Client: The target is a putative lipoprotein from Castellaniella defragrans. Its site combines strands, loops and a helix.

Target sequence: MAAVPAATPTQVGLRHAITENRKALDLRVFLADVRSRPGWTPVSLKPSGMLYVRPTAVIGRSDLIGIQSATDQKGDGILVLILSDEGLRKLREATAANPGLRLALVVGRTMLAAPGYAAPITQQQLAFGVGSARNAELAARSVAGVDASPSTGGF

Starting minibinder: MYEDVEMTFEELVEEMREYLSEEEVEISVEFAKDKLKKGFPRFGVYRDKKTKDIFVLAEGDFEL

Backbone model:
Amino acid sequence: MAAVPAATPTQVGLRHAITENRKALDLRVFLADVRSRPGWTPVSLKPSGMLYVRPTAVIGRSDLIGIQSATDQKGDGILVLILSDEGLRKLREATAANPGLRLALVVGRTMLAAPGYAAPITQQQLAFGVGSARNAELAARSVAGVDASPSTGGF
Amino acid sequence: MYEDVEMTFEELVEEMREYLSEEEVEISVEFAKDKLKKGFPRFGVYRDKKTKDIFVLAEGDFEL
């Protein structure tokens, strides 16, 4: 498991292939840093702080050959991206050229995680802690485009 | 141009339903519910002044 410094899966869901369903949610991974950089987009963190996001994603949905959810020992959700060879090459090169930054995971229009990495990413599987186990499962299915049902309702 | 807006959970849900697809809303709501349970009751929302999109991090904001 590659990118996430804290989360280690203890239970893993079904691996989904990426489908051509037009209702599938987009997925993008951006480089990000806590320090300002020319041309990077500032994003305010709550309750305080800033994250500066490079505007061109390093990898996107087309760079995935699979996706799955998992949980850690506390039952929190982990989203696992399985990269194509080209997706891994792009990510490895970007993280090697930009040591010690963060990877911001965006599903649809929601940033779910922005973990730091200490070393270049070299593993085909890239794992992100994304909050609840339910959210990991929803994200995996929605990005894959399988059984990506409409909203369950209830707010 | 984007505006940075702080919202409560209820305000966020209302905004999302007006602008996002049903699939996007479900992911955002589950994310927000988890944050609320963990004691984070306020959310940063970026809006494109033209589209009124909420929590937009990618294409318009990043000059893709």

Consultant: All structures and binding outcomes here are computed, not measured, and may be mistaken. Each variant is built on and compared with the reference, the best design so far. Replaced residues are the binder's; the residues they touch are the target's.

Client: In helix 2, E23 rests on L25 and E26 on L138, while loop residue R42 grazes K46. Is the E23→F, E26→Q, R42→H variant a weaker or stronger partner?

Consultant: Much weaker, the prediction suggests. No reliable pose emerges, so contacts cannot explain why.

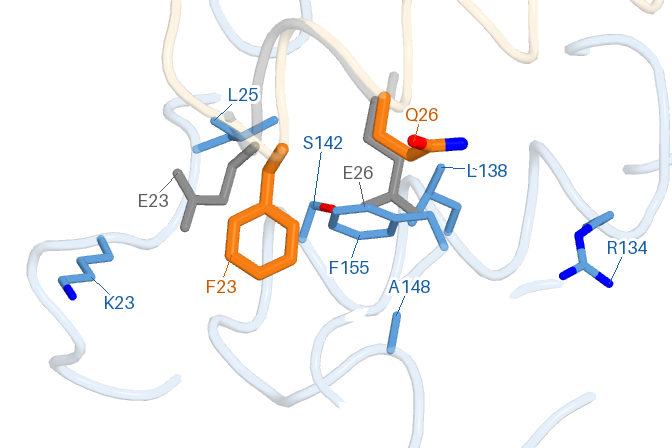
E23→F and E26→Q near target L25 and L138, with old side chains gray, new ones orange and target residues blue. Dashes in these pictures mark polar contacts in a single prediction; the text counts only contacts that most of the models share.

Client: Real talk, are E26→K, beside L138, and L64→Q, at the free tail, bad news for binding?

Consultant: No, good news: predicted binding rises, and both carry forward. K26 still touches L138 and Q64 stays free, but the pose shifts, moving binder F31 from T110 to V130 and N135. That reseating may explain the gain.

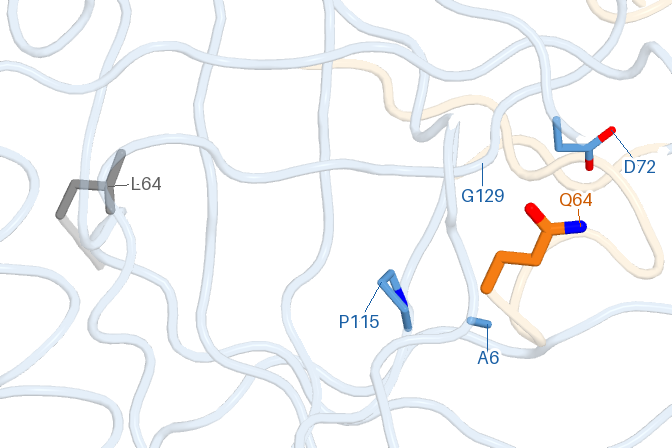
L64→Q near target D72 and P115, with the old binder overlaid on the new pose.

Client: Strand residue D4 bonds to S44 and K46, helical D34 to S132 and N135, and loop residue F62 covers L45, M111, A113 and A114. True or false: D4→N, D34→E and F62→Y would outperform the reference.

Consultant: False, they are predicted to underperform badly. These conservative replacements together leave no dependable pose, and no clear culprit.

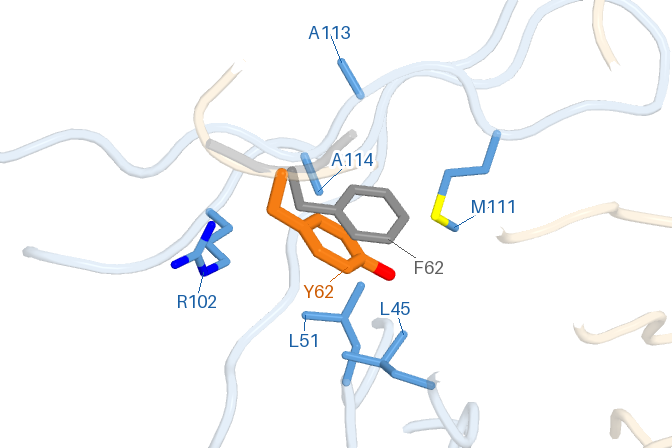
F62→Y near target L45, M111 and A113.

Client: Helical S28 hydrogen-bonds to T110, and E30 pairs with R134. On the strands, F43 grazes K46 and V56 makes backbone bonds with R109 and M111. Weaker or stronger with S28→I, E30→L, F43→Q and V56→A?

Consultant: Far weaker in the model, with no trustworthy pose. Losing a charge pair and a strand-favoring valine could both contribute.

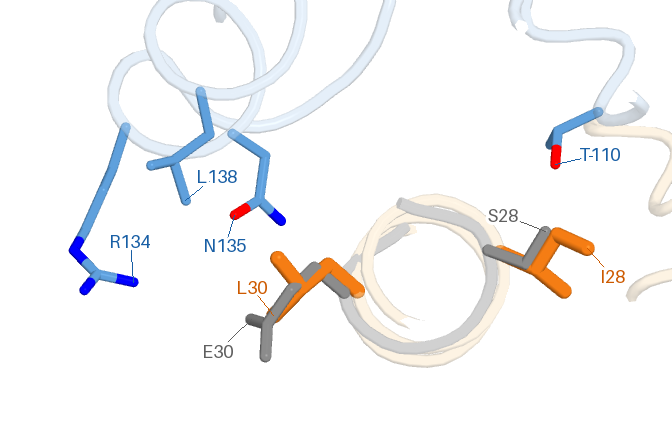
E30→L and S28→I near target T110, R134 and L138.

Client: Is it bad news to combine D4→N by S44 and K46, S28→A by T110, F62→Y by L45 and M111, and A58→L, a loop position skimming M111?

Consultant: No, modelled binding improves, and this becomes the reference. N4 bonds to the backbone of P42 and S44. L58 sits against T110 and pairs its backbone with M111, perhaps extending the strand pairing. That may outweigh A28's lost hydrogen bond and Y62's reduced packing, though no replacement is isolated.

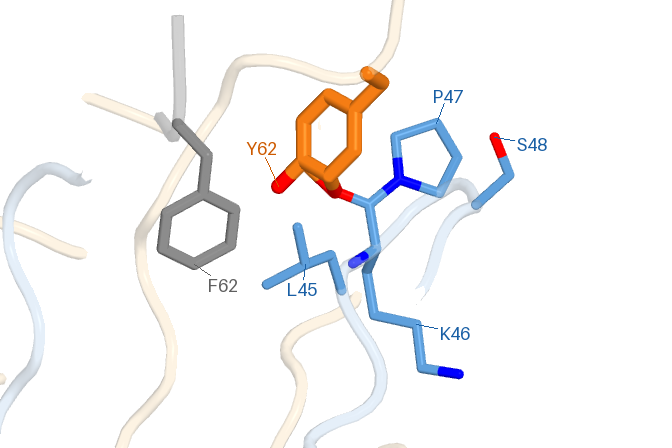
F62→Y near target L45 and P47, with the old binder overlaid on the new pose.

Client: Y19 in helix 1 makes a backbone bond to R109, D34 bonds to S132 and N135, and F43 grazes K46. True or false: Y19→R, D34→N and F43→L would beat the reference.

Consultant: False, they should fall far short, by prediction. R19 keeps its bond, but N34 loses its hydrogen bonds and the pose shifts. A carboxylate may suit those target donors better.

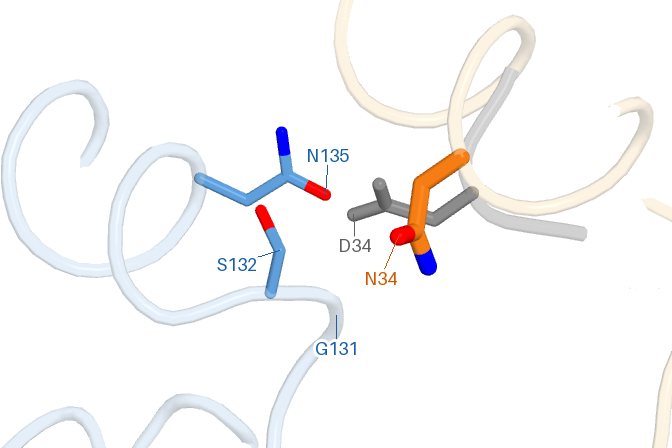
D34→N near target G131, S132 and N135.

Client: On the strands, F43 and G44 brush K46, G44 also brushes S44, and K52 has no steady partner. Weaker or stronger with F43→L, G44→A and K52→D?

Consultant: Weaker, as computed. None of the new residues holds a contact, while binder N4 loses S44 and binder E6 stops packing against K46. The effect is probably indirect, through the binder's sheet.

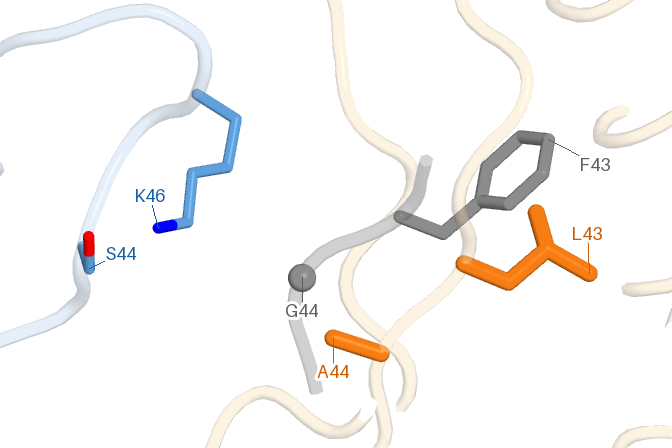
G44→A and F43→L near target S44 and K46.

Client: Strand residue V5 is free, E30 touches N135 and L138, and helical F31 nestles among L112, V130 and A139. Are V5→I, E30→L and F31→L bad news?

Consultant: Yes, predicted binding suffers greatly, and the pose is uncertain. Leucine may underfill the ring's hydrophobic pocket, although E30→L is also suspect.

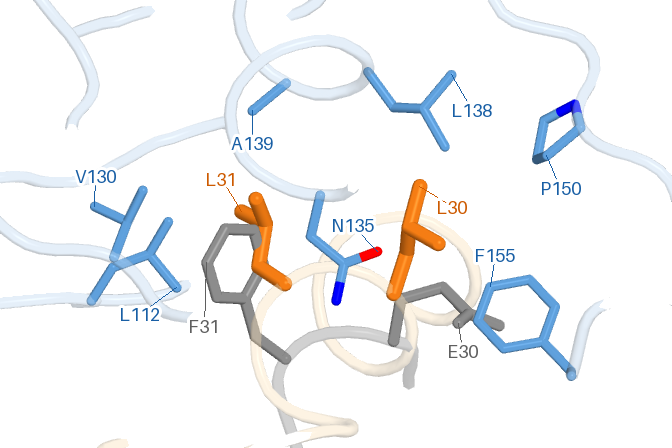
F31→L and E30→L near target L112, V130 and L138.

Client: Along helix 2, E23 touches L25, E24 forms a salt bridge with R109, and E30 touches L138. True or false: E23→W, E24→M and E30→N would outperform the reference.

Consultant: False, the model puts them far behind, without a settled pose. Removing three acids near target arginines plausibly costs electrostatic attraction.

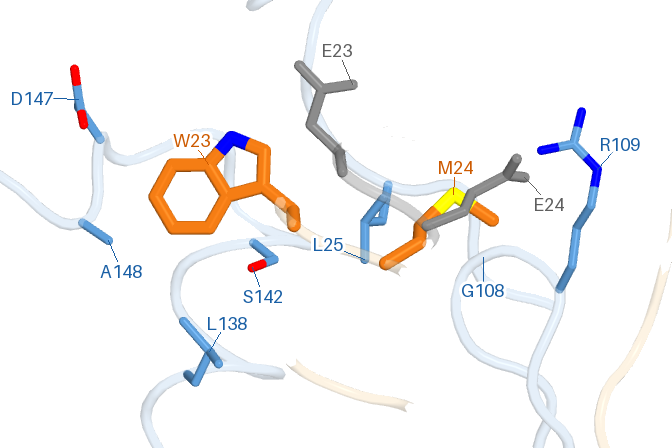
E24→M and E23→W near target L25 and R109.

Client: Strand residue F55 lies against V106 and R109, while tail residue E63 is free. Weaker or stronger with F55→V and E63→N?

Consultant: Apparently neither in the prediction, so the reference stays. V55 only skims the target, while N63 gains a hydrogen bond to R102. Loss and gain may cancel.

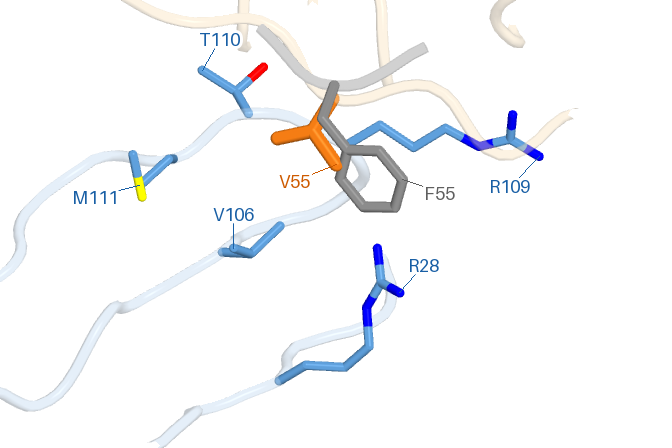
F55→V near target R28, V106 and R109.

Client: Loop residues L20 and L58 lean on R109 and T110 respectively, and E30 on L138. Real talk, are L20→T, E30→N and L58→I bad news?

Consultant: Yes, expected binding drops sharply, with no credible pose. Branching next to the backbone might strain those loops, but E30→N could matter too.

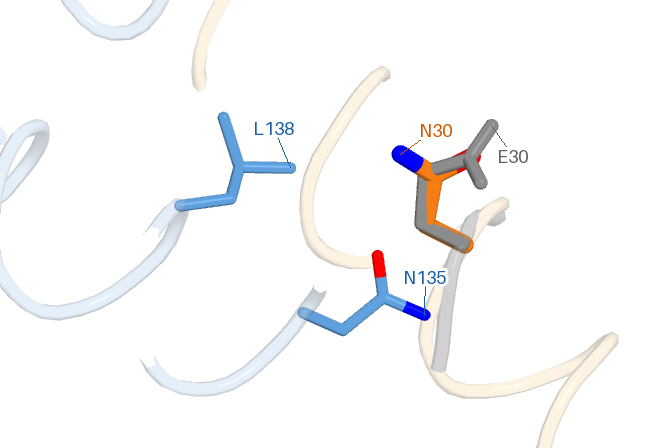
E30→N near target N135 and L138.

Client: N4 bonds to P42 and S44, F31 fills its pocket, and D34 bonds to S132 and N135. True or false: N4→M, F31→N and D34→Y would beat the reference.

Consultant: False, they are predicted to do far worse. The pose shifts. N31 bonds to L112's backbone and Y34 to D76, but the original hydrogen bonds at 4 and 34 vanish. The new bonds probably cannot repay that loss and the missing ring at 31.

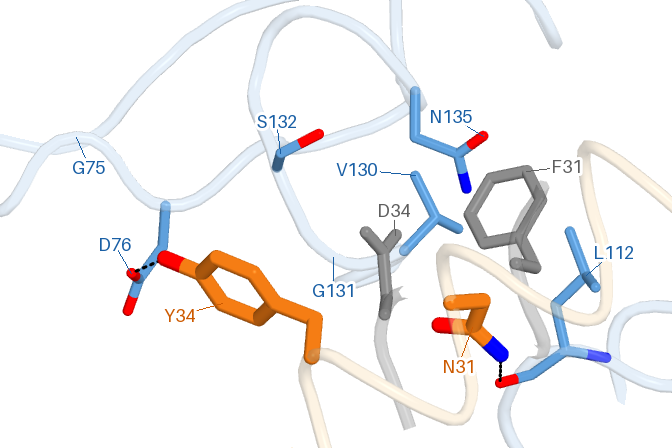
F31→N and D34→Y near target D76, L112 and S132.

Client: Helical E18 and terminal Q64 lack steady partners, while D34 holds S132 and N135. Weaker or stronger with E18→K, D34→E and Q64→I?

Consultant: Stronger, it appears from the model, so all three enter the reference. K18 stays free, E34 keeps the hydrogen bonds and packs against N135, and I64 reaches V34 and R102. The added packing may help. D4→N, D34→E and F62→Y, earlier unfavorable together, now coexist, so context seems to matter.

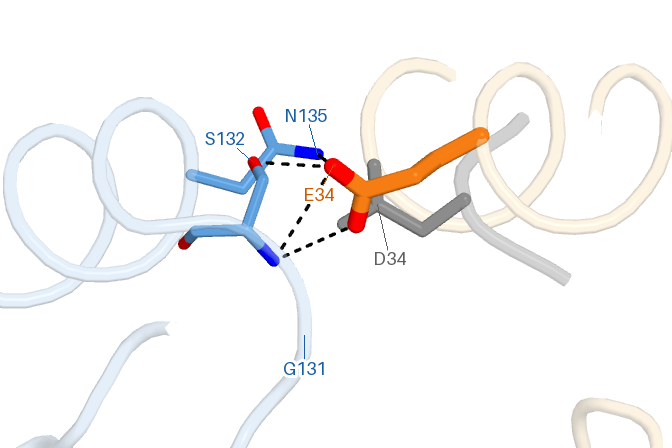
D34→E near target S132 and N135.

Client: E23 now touches K23, E24 pairs with R109, and strand residue L57 contacts V43 and M111. Are E23→A, E24→Q and L57→I bad news?

Consultant: Yes, computed binding suffers heavily. A23 touches L25, but Q24 loses the salt bridge and I57 loses M111. The missing charge is a plausible cause, though not an isolated one.

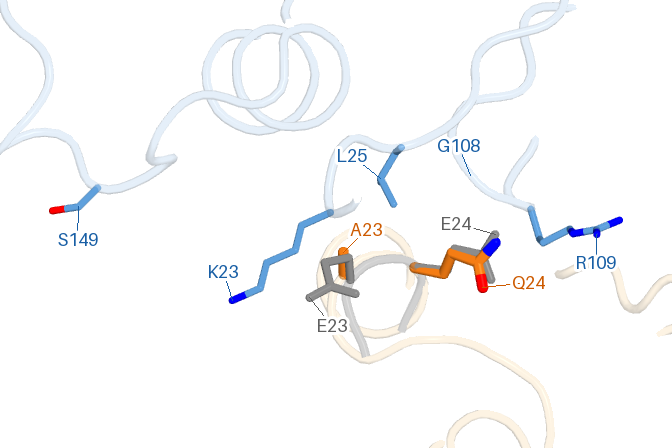
E24→Q and E23→A near target K23, L25 and R109.

Client: K26 is now free, E34 holds S132 and N135, F43 grazes K46, and Y62 bonds to M111's backbone. True or false: K26→F, E34→Q, F43→K and Y62→F would outperform the reference.

Consultant: False, they trail far behind in the prediction. F26 reaches L138 and P150, and Q34 still bonds to S132 and N135, but F62 loses its hydrogen bond. The pose shifts and binder N4 releases S44, which may matter more than the local changes.

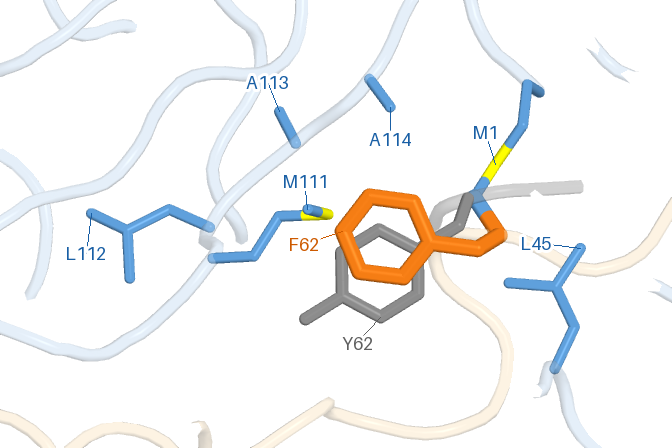
Y62→F near target L45, M111 and A113.

Client: E23 touches K23. On the strands, R47 skims T41, D53 pairs with R28, and L57 contacts V43 and M111. Weaker or stronger with E23→V, R47→L, D53→E and L57→F?

Consultant: Weaker, as modelled. V23 meets L25, L47 is free, and F57 keeps both partners. E53 loses the salt bridge and binder Y46 loses V43, either of which could contribute.

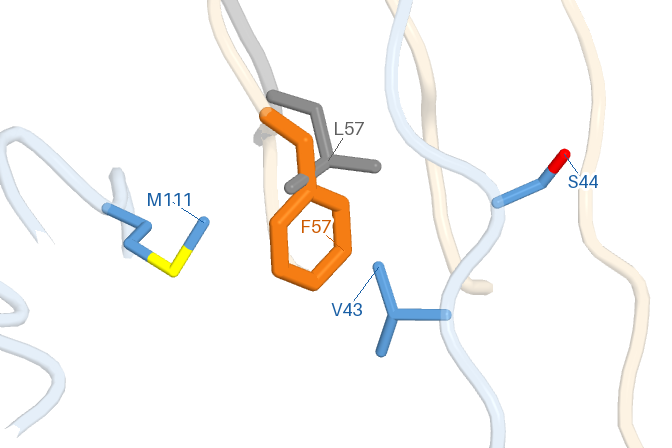
L57→F near target V43 and M111.

Client: Strand residues Y46 and L57 both touch V43 and M111, Y46 also touches T41, and loop residue E59 lies against K46 and P47. Are Y46→L, L57→V and E59→L bad news?

Consultant: No, good news: predicted binding rises, giving a new reference. L46 keeps T41, V57 keeps V43, and L59 settles onto L45, M111 and A113. The smaller neighbors may make room for leucine on this hydrophobic patch.

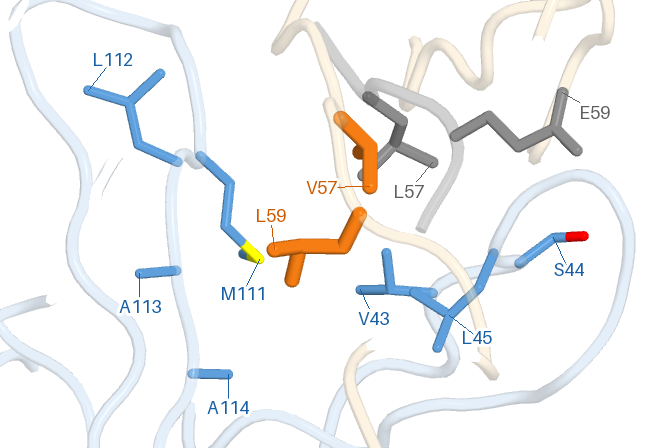
E59→L and L57→V near target V43, L45 and M111, with the old binder overlaid on the new pose.

Client: E30 pairs with R134, and strand residue I54 brushes R109. True or false: E30→Q and I54→V would beat the reference.

Consultant: False, they are predicted to roughly tie, so the reference stands. V54 still brushes R109. Q30 keeps N135 and L138 without the salt bridge, suggesting that this charge is dispensable.

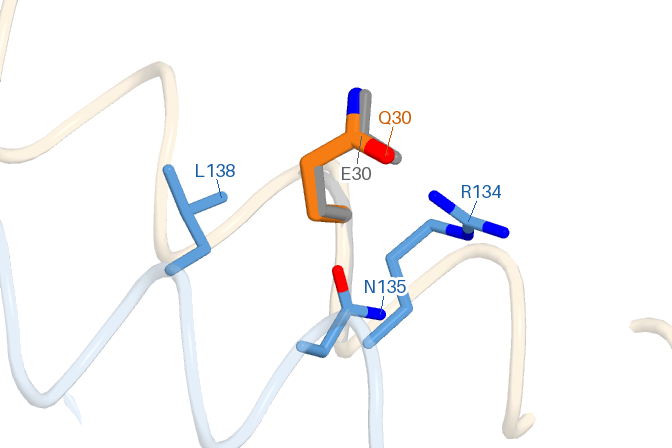
E30→Q near target R134, N135 and L138.

Client: Which design is best overall?

Consultant: The variant that adds Y46→L, L57→V and E59→L, predicted to bind far better than the start. It also carries D4→N, E18→K, E26→K, S28→A, D34→E, A58→L, F62→Y and, by way of glutamine, L64→I.

Its sequence: MYENVEMTFEELVEEMRKYLSEEEVKIAVEFAKEKLKKGFPRFGVLRDKKTKDIFVVLLGDYEI

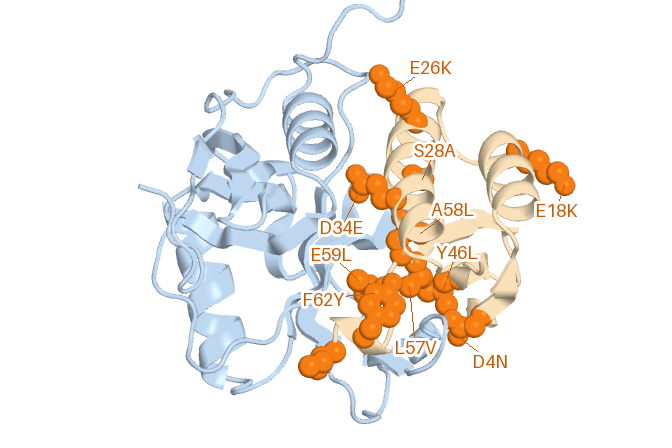
The final complex, with the target pale blue, the binder pale orange and side chains differing from the start as orange spheres.

Client: What does this target want from a binder?

Consultant: The predictions favor backbone pairing of binder 56 and 58 along target R109 to M111, with aliphatic side chains at 57 to 59 covering V43, T110, L45 and M111. On helix 2, they favor an acid at 24 for R109, isoleucine at 27 against L25 and L138, phenylalanine at 31 for the L112 and V130 pocket, and an acid at 34 for S132 and N135. Binder 30 accepts glutamate or glutamine, and asparagine at 4 suits the target backbone around S44.

Because replacements come in groups, single-position lessons remain inferences. Still, the predictions disfavor variants that neutralize binder 24 or 34, remove the ring at 31, put leucine or asparagine at 30, or replace binder E23 or F43.